Student: The target is a PRD domain-containing protein from Clostridiaceae, possibly just one domain of it: MEYLNLIKNNLKIDGNKLKDIEKDIEHVNSVLVKYNINFEDHFAISFWNHIISFIDRAKNNEFVDVLGEDMVSELSEDAIKIAIELFSDIFTRYGREQNLSEIYLVSIHIQVAKQNL

The starting binder is a nanobody: QVQLQESGGGLVQAGGSLRLSCAASGHTSSIFGVGWFRQAPGKEREFVGAIYVRVGITSYADSVKDRFTISRDNAKNTVYLEMNNLKPEDTAVYYCAAGRRLRALGPNPDDYDYWGQGTQVTVSS

Structure prediction before any mutation:
């Protein structure tokens, strides 16, 4: 599982914390595979760091602030739909309402991965 | 309205390091990307690298990607360009630029809405 090795080798996360969120990480990867989303090296590191930080925010109920309209208007509908699928079960697992700003932020990663698209 | 101010330029020996700062003021919540550009005497302006400030995604020109690092301090609304293993060909005026759109991660200056005044970096051999 190359994504687990990338996380272990490049992110400062202890093994107990990684074990604790393993199902969330596996779900995110399954969605990436479903939509054939592939990251180049440093984009993959940025993406997984974002995912781990998001999971921490969901656990602590400390979601990001609202994004500006100009930024949101440039996000593709396809990237947003994938982002919803990435995060919806995680919101539910931690007992949170869906947060659009978190969805929009992760959709930036998806849009970049589809090559600026 | 956003204003950008670069600092940290100066004279350094080849092989040395410098860290440039780009401090943003005004309504910084509208900024999506911050880029670094440079212009040497008699040459065209050249893209160095950029960062999406809300998500930390970076992009670099090939000529610098193993030597330069872009980072952000959210509390200070400041973006940094850490330059290591400097070479005489890195001598230039360095500009930071900020854009409100997703295209503000790439090399096209027209995608950046706000520009700093520039800071001189001189690398001596």
């Amino acid at each position: 599982m190359e994504y687990l090795n990338l996380i272990k080798n490049n992110l400062k996360i202890d093994g107990n914390k990684l074990k604790d969120i393993e199902k969330d990480i596996e779900h995110v990867n399954s969605v990436l595979v479903k939509y054939n989303i592939n990251f180049e090296d440093h984009f993959a590191i940025s993406f997984w760091n974002h995912i781990i930080s998001f999971i921490d925010r969901a656990k602590n109920n400390e979601f990001v602030d609202v994004l500006g309209e100009d930024m949101v208007s440039e996000l593709s509908e396809d990237a947003i739909k994938i982002a919803i699928e990435l995060f919806s079960d995680i919101f539910t697992r931690y007992g949170r309402e869906q947060n659009l700003s978190e969805i929009y932020l992760v959709s930036i990663h998806i849009q970049v991965a589809k090559q600026n698209l | 309205q956003v204003q950008l101010q670069e600092s940290g330029g100066g004279l350094v020996q080849a092989g040395g390091s410098l860290r440039l700062s780009c401090a943003a003021s005004g309504h910084t919540s509208s900024i999506f990307g911050v880029g670094w550009f440079r212009q040497a005497p008699g040459k065209e302006r050249e893209f160095v690298g950029a960062i999406y400030v809300r998500v930390g995604i970076t992009s670099y020109a090939d000529s610098v990607k193993d030597r330069f690092t872009i980072s952000r301090d959210n509390a200070k609304n400041t973006v940094y360009l850490e330059m290591n293993n400097l070479k005489p060909e890195d001598t230039a005026v360095y500009y930071c630029a900020a854009g409100r759109r997703l295209r503000a991660l790439g090399p096209n200056p027209d995608d950046y809405d706000y520009w700093g005044q520039g800071t001189q970096v001189t690398v001596s051999s």

How does it sit?

Tutor: Numbering sequentially along each chain, the binder's Phe32 in CDR1 rests against target Met71 and Ile108. In CDR2, Tyr52, Val55 and Ile57 together cover target Phe43, Leu105, Ile108 and His109. In CDR3, Arg100 and Arg101 form salt bridges to target Asp70 and Glu74, while Leu102 lies against Glu74, Leu75 and Ile108. All structures and binding effects here are computed and would need testing by experiment. Each step changes the binder's best design so far, the template.

Student: Would tyrosine 52 to leucine, leucine 105 to proline and aspartate 111 to leucine make binding weaker or stronger?

Tutor: Much weaker, the predictions say. Only Tyr52 has a steady contact to lose, with target Ile108. The variant cannot be placed reliably, so the cause is unclear.

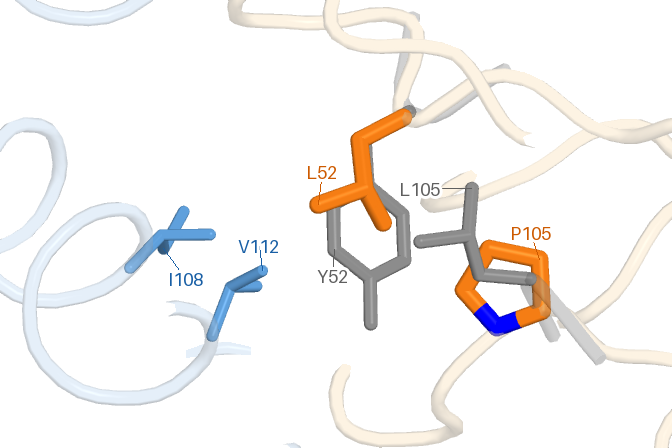
Leu52 and Pro105 overlaid on the template's pose near target Ile108 and Val112, with old side chains gray, new ones orange and the target's blue. In every panel, a dashed line is a polar contact in that particular model; the description keeps to bonds found in a majority of the models.

Student: How does phenylalanine 32 to leucine with leucine 105 to proline fare?

Tutor: Far worse, as modelled. The template's Phe32 covers target Met71 and Ile108, but the variant's position is too uncertain to show what leucine does there.

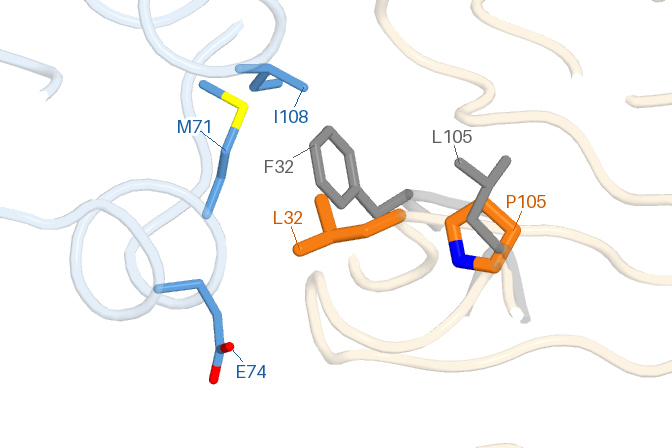
Phenylalanine 32 to leucine and leucine 105 to proline, with target Met71, Glu74 and Ile108.

Student: Assume arginine 54 to tyrosine and leucine 105 to proline. Is binding predicted to drop?

Tutor: Yes, it is. Arg54 only grazes the target around Val66 and Leu105, and again no dependable pose emerges. Pro105 is common to these steps, though never tested alone.

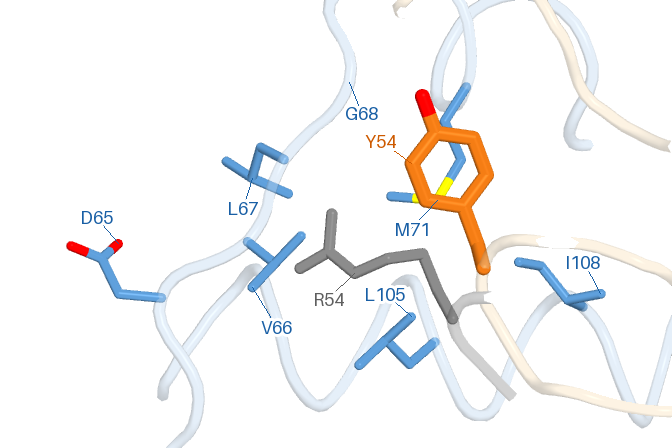
Arginine 54 to tyrosine, with target Asp65, Val66, Leu67 and Leu105.

Student: Where does tyrosine 52 to serine with arginine 101 to tyrosine land?

Tutor: Below the template in the predictions. It gives up the ring against target Ile108 and the charge paired with Glu74. Either might matter, but the new pose is uncertain.

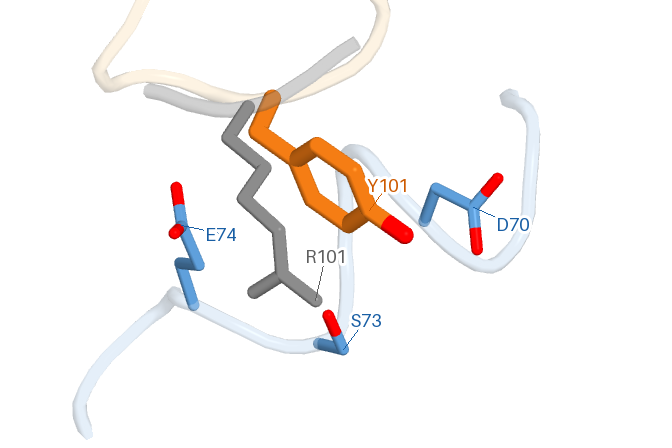
Arginine 101 to tyrosine, with target Asp70, Ser73 and Glu74.

Student: Would phenylalanine 32 to leucine, arginine 54 to tyrosine and arginine 100 to asparagine hurt binding?

Tutor: No, they are predicted to help, and this becomes the template. Tyr54 settles against target Val66 and Leu105, while Leu32 only brushes Met71 and Ile108. Both arginine salt bridges disappear. The ring's nonpolar contact may outweigh those losses, though the credit cannot be divided.

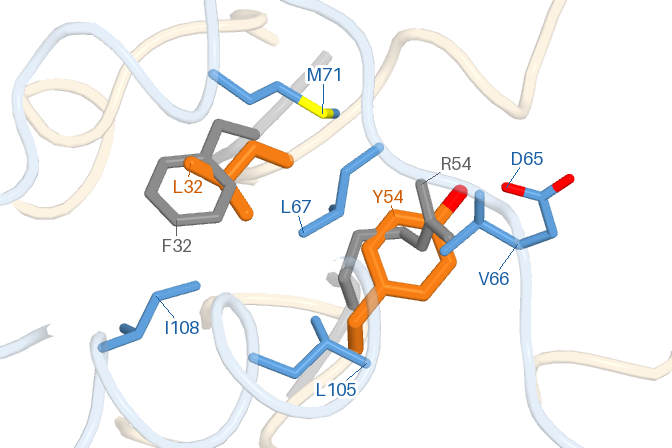
Arginine 54 to tyrosine and phenylalanine 32 to leucine, with target Val66, Met71, Leu105 and Ile108.

Student: Is binding weaker or stronger with valine 53 to tryptophan, tyrosine 54 to arginine and leucine 102 to isoleucine?

Tutor: Weaker, by prediction. Arg54 keeps target Leu105 but loses Val66. Ile102 retains a backbone hydrogen bond to Glu74, yet trades close contact with Glu74, Leu75 and Ile108 for Gln111. Trp53, like the valine, makes no lasting contact. Poorer nonpolar coverage is a plausible cause.

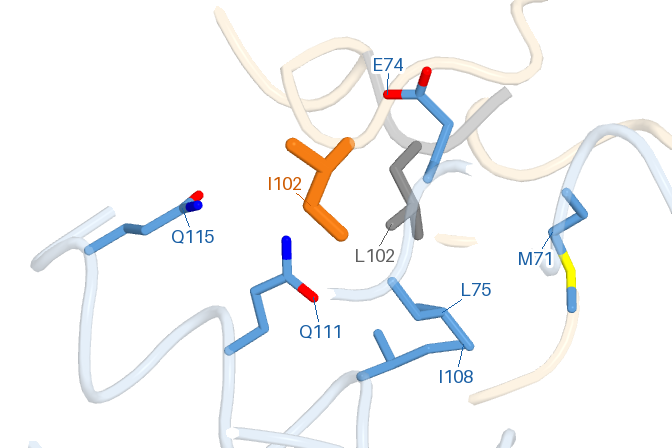
Leucine 102 to isoleucine, with target Glu74, Leu75, Ile108 and Gln111.

Student: How does tyrosine 52 to leucine with aspartate 111 to leucine fare?

Tutor: Far better in the predictions, making it the template. Leu52 only skims target Ile108 and Val112, and position 111 still has no steady contact. But the pose shifts: Leu32 gains target Glu74, Tyr54 gains Met71, and the binder's Leu105 reaches Phe43. The benefit may come from this reseating.

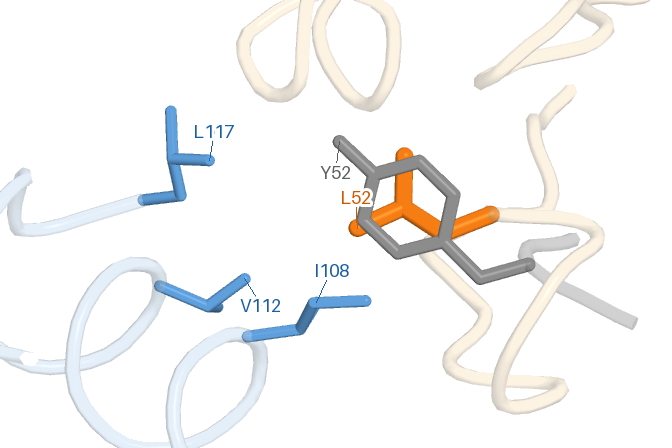
Tyrosine 52 to leucine, with target Ile108, Val112 and Leu117.

Student: Suppose serine 29 to phenylalanine and serine 30 to leucine. Does predicted binding drop?

Tutor: Yes, sharply. Both serines lie lightly against target Asp70. Phe29 merely grazes Met71, Leu30 finds no partner, and Tyr54 and Arg101 lose their hold on target Met71 and Glu74. Greasy bulk probably suits this acidic edge poorly.

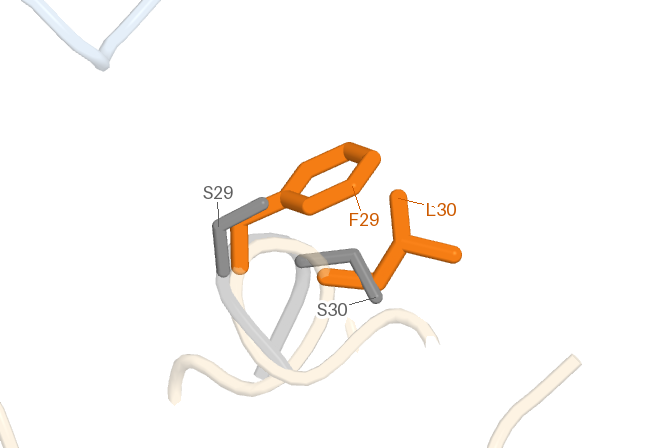
Serine 29 to phenylalanine and serine 30 to leucine, with the old binder overlaid on the new pose and no target residue close enough to draw.

Student: Where does valine 53 to proline with leucine 105 to proline land?

Tutor: Above the template, as computed, so both carry forward. Pro53 has no steady contact, and Pro105 keeps target Phe43 while releasing Leu117. His27 and the Ser30 backbone gain hydrogen bonds to target Asp70, and Leu102 gains Met71, though Arg101 loosens from Glu74. Proline restricts the backbone, which may steady the loops. Pro105 also appears in earlier losing variants, so its effect seems to depend on the accompanying changes.

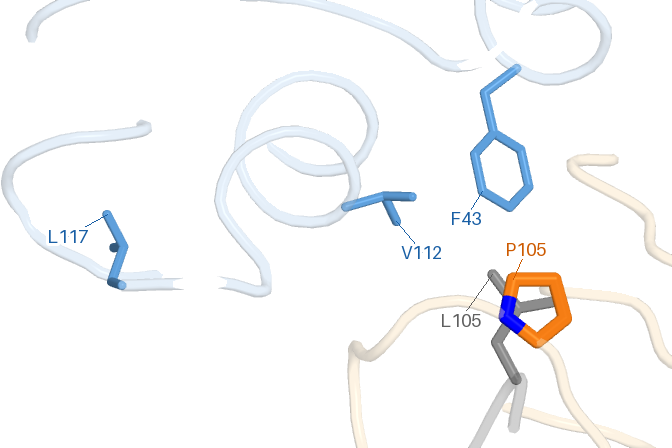
Leucine 105 to proline, with target Phe43, Val112 and Leu117.

Student: Would arginine 101 to valine and arginine 103 to leucine hurt?

Tutor: Yes, they are predicted to hurt badly. In the template, Arg101 brushes target Glu74 and Arg103 lies against Gln115. The variant has no trustworthy pose, but losing positive charge beside an acidic surface could contribute.

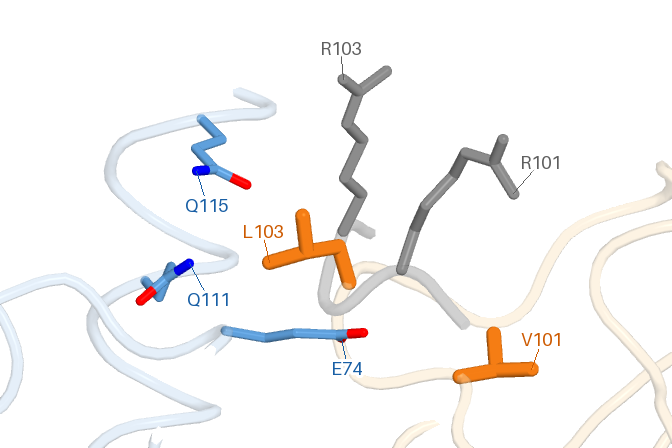
Arginine 103 to leucine and arginine 101 to valine, with target Glu74, Gln111 and Gln115.

Student: Weaker or stronger with serine 30 to aspartate and serine 59 to threonine?

Tutor: Much weaker, the modelling suggests. Asp30 puts a negative charge beside target Asp70, and the hydrogen bonds to it from positions 27, 29 and 30 vanish. Repulsion is the likely reason, although Thr59 also loses a faint contact with target His42.

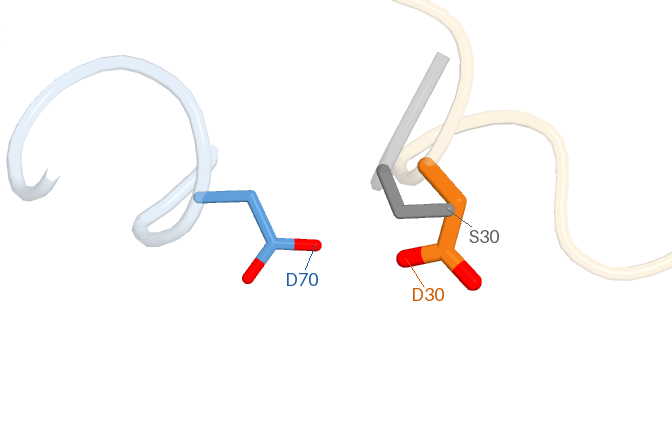
Serine 30 to aspartate, with target Asp70.

Student: How does serine 29 to glutamine with proline 105 to arginine fare?

Tutor: Far worse, by prediction. Ser29 hydrogen-bonds to target Asp70, but the longer glutamine does not, and the bonds from His27 and Ser30 go too. Arg105 leaves target Phe43 for Val112. Polarity alone seems insufficient at 29, though either change could be responsible.

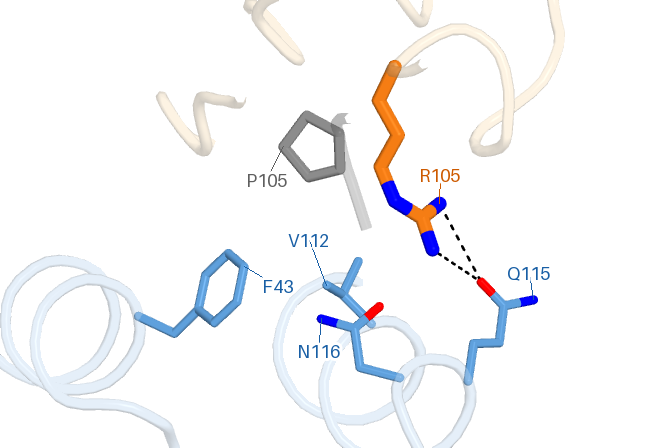
Proline 105 to arginine, with target Phe43, Val112 and Gln115.

Student: Assume tyrosine 54 to methionine and valine 55 to tyrosine. Is a drop predicted?

Tutor: Yes, a large one. Tyr54 covers target Val66, Met71 and Leu105, and Val55 nestles against Leu105, Ile108 and His109. A ring at 55 may be too bulky, but without a reliable pose that is a guess.

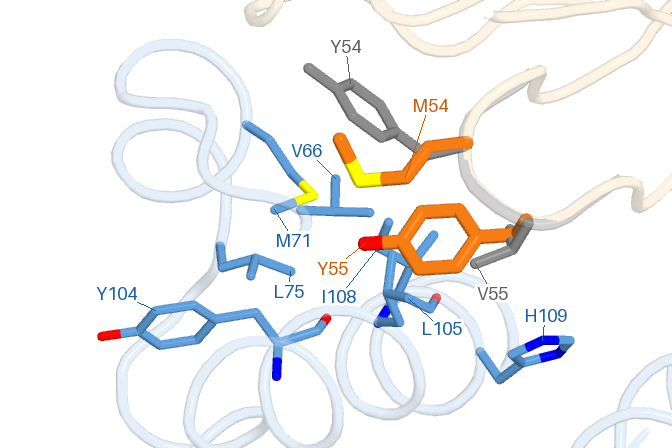
Tyr55 and Met54 overlaid on the template's pose, with target Val66, Met71, Leu105, Ile108 and His109.

Student: Where does valine 55 to glutamate with arginine 103 to serine land?

Tutor: Far below the template, as modelled. Glu55 keeps valine's neighbours, but placing a charge against target Leu105 and Ile108 is probably costly. Ser103 loses Gln115, the pose shifts, and CDR1's hydrogen bonds to Asp70 disappear.

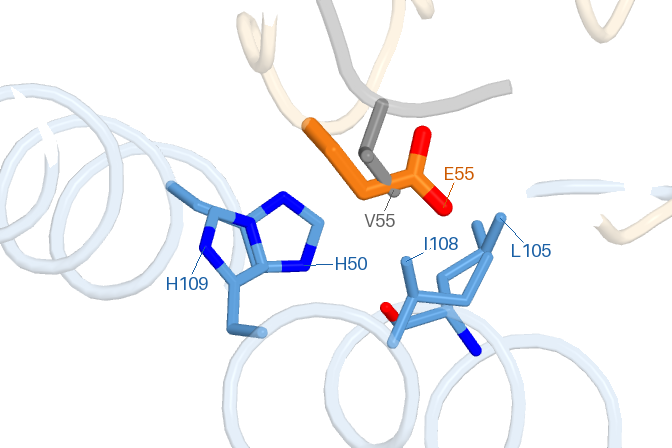
Valine 55 to glutamate, with target His50, Leu105, Ile108 and His109.

Student: Would serine 30 to glycine and arginine 103 to asparagine hurt?

Tutor: Yes, severely in the predictions. Gly30 loses the backbone bond to target Asp70, perhaps because glycine loosens the loop, and the shorter Asn103 hardly reaches Gln115. Ser29 also loses its bond to Asp70, and Leu102 its links to target Met71 and Gln111.

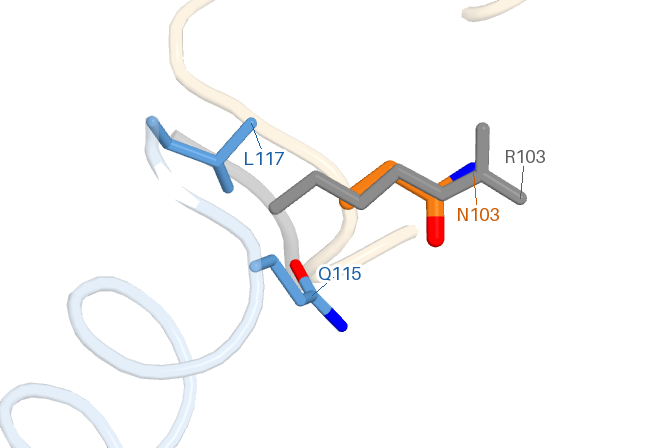
Arginine 103 to asparagine, with target Gln115 and Leu117.

Student: Weaker or stronger with serine 29 to isoleucine and arginine 103 to lysine?

Tutor: Much weaker, as computed. Isoleucine lacks a hydroxyl to offer target Asp70, while lysine keeps the charge near Gln115 but lacks arginine's flat tip. The pose is unresolved, so neither can be singled out.

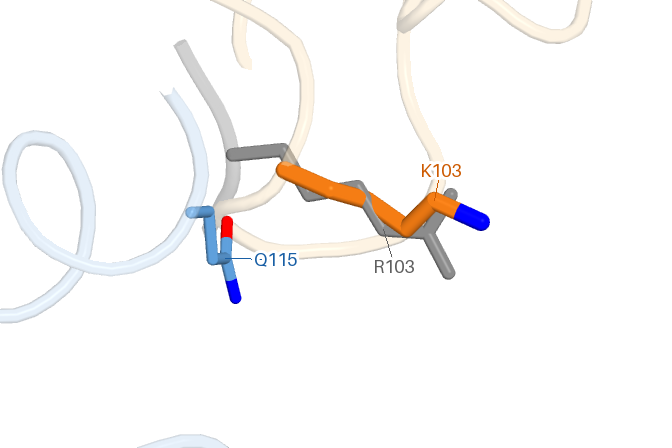
Arginine 103 to lysine, with target Gln115.

Student: Which design comes out best?

Tutor: The template carrying Leu32, Leu52, Pro53, Tyr54, Asn100, Pro105 and Leu111. It is predicted to bind far better than the start, with a confidently modelled interface: QVQLQESGGGLVQAGGSLRLSCAASGHTSSILGVGWFRQAPGKEREFVGAILPYVGITSYADSVKDRFTISRDNAKNTVYLEMNNLKPEDTAVYYCAAGNRLRAPGPNPDLYDYWGQGTQVTVSS

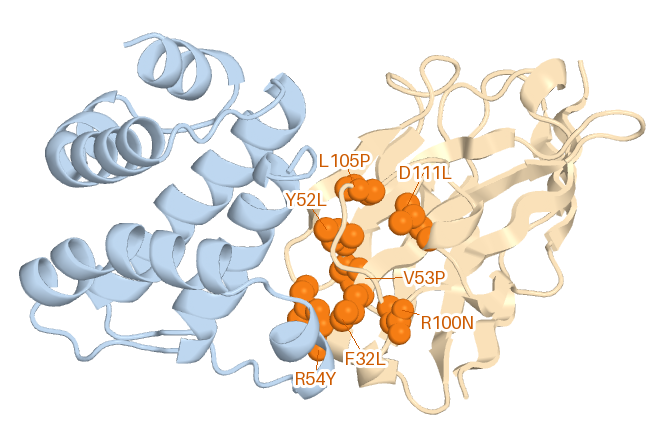
The whole final complex, with the target pale blue, the binder pale orange and side chains differing from the start as orange spheres.

Student: What does this target want from a binder?

Tutor: The predictions favor a nonpolar centre. That means an aromatic ring at binder position 54 over target Val66, Met71 and Leu105, a compact valine at 55 against Leu105, Ile108 and His109, and leucines at 32 and 102 around Met71 and Glu74. Ile57, Ala104 and Pro105 cover target Phe43.

At the edges, they favor His27 and small serines at 29 and 30 hydrogen-bonding to target Asp70, with Arg103 against Gln115. The starting salt bridges appear dispensable. They disfavor bulk or negative charge near Asp70, a ring or charge at 55, and replacing Arg103. Since changes always come in groups, these preferences remain inferences.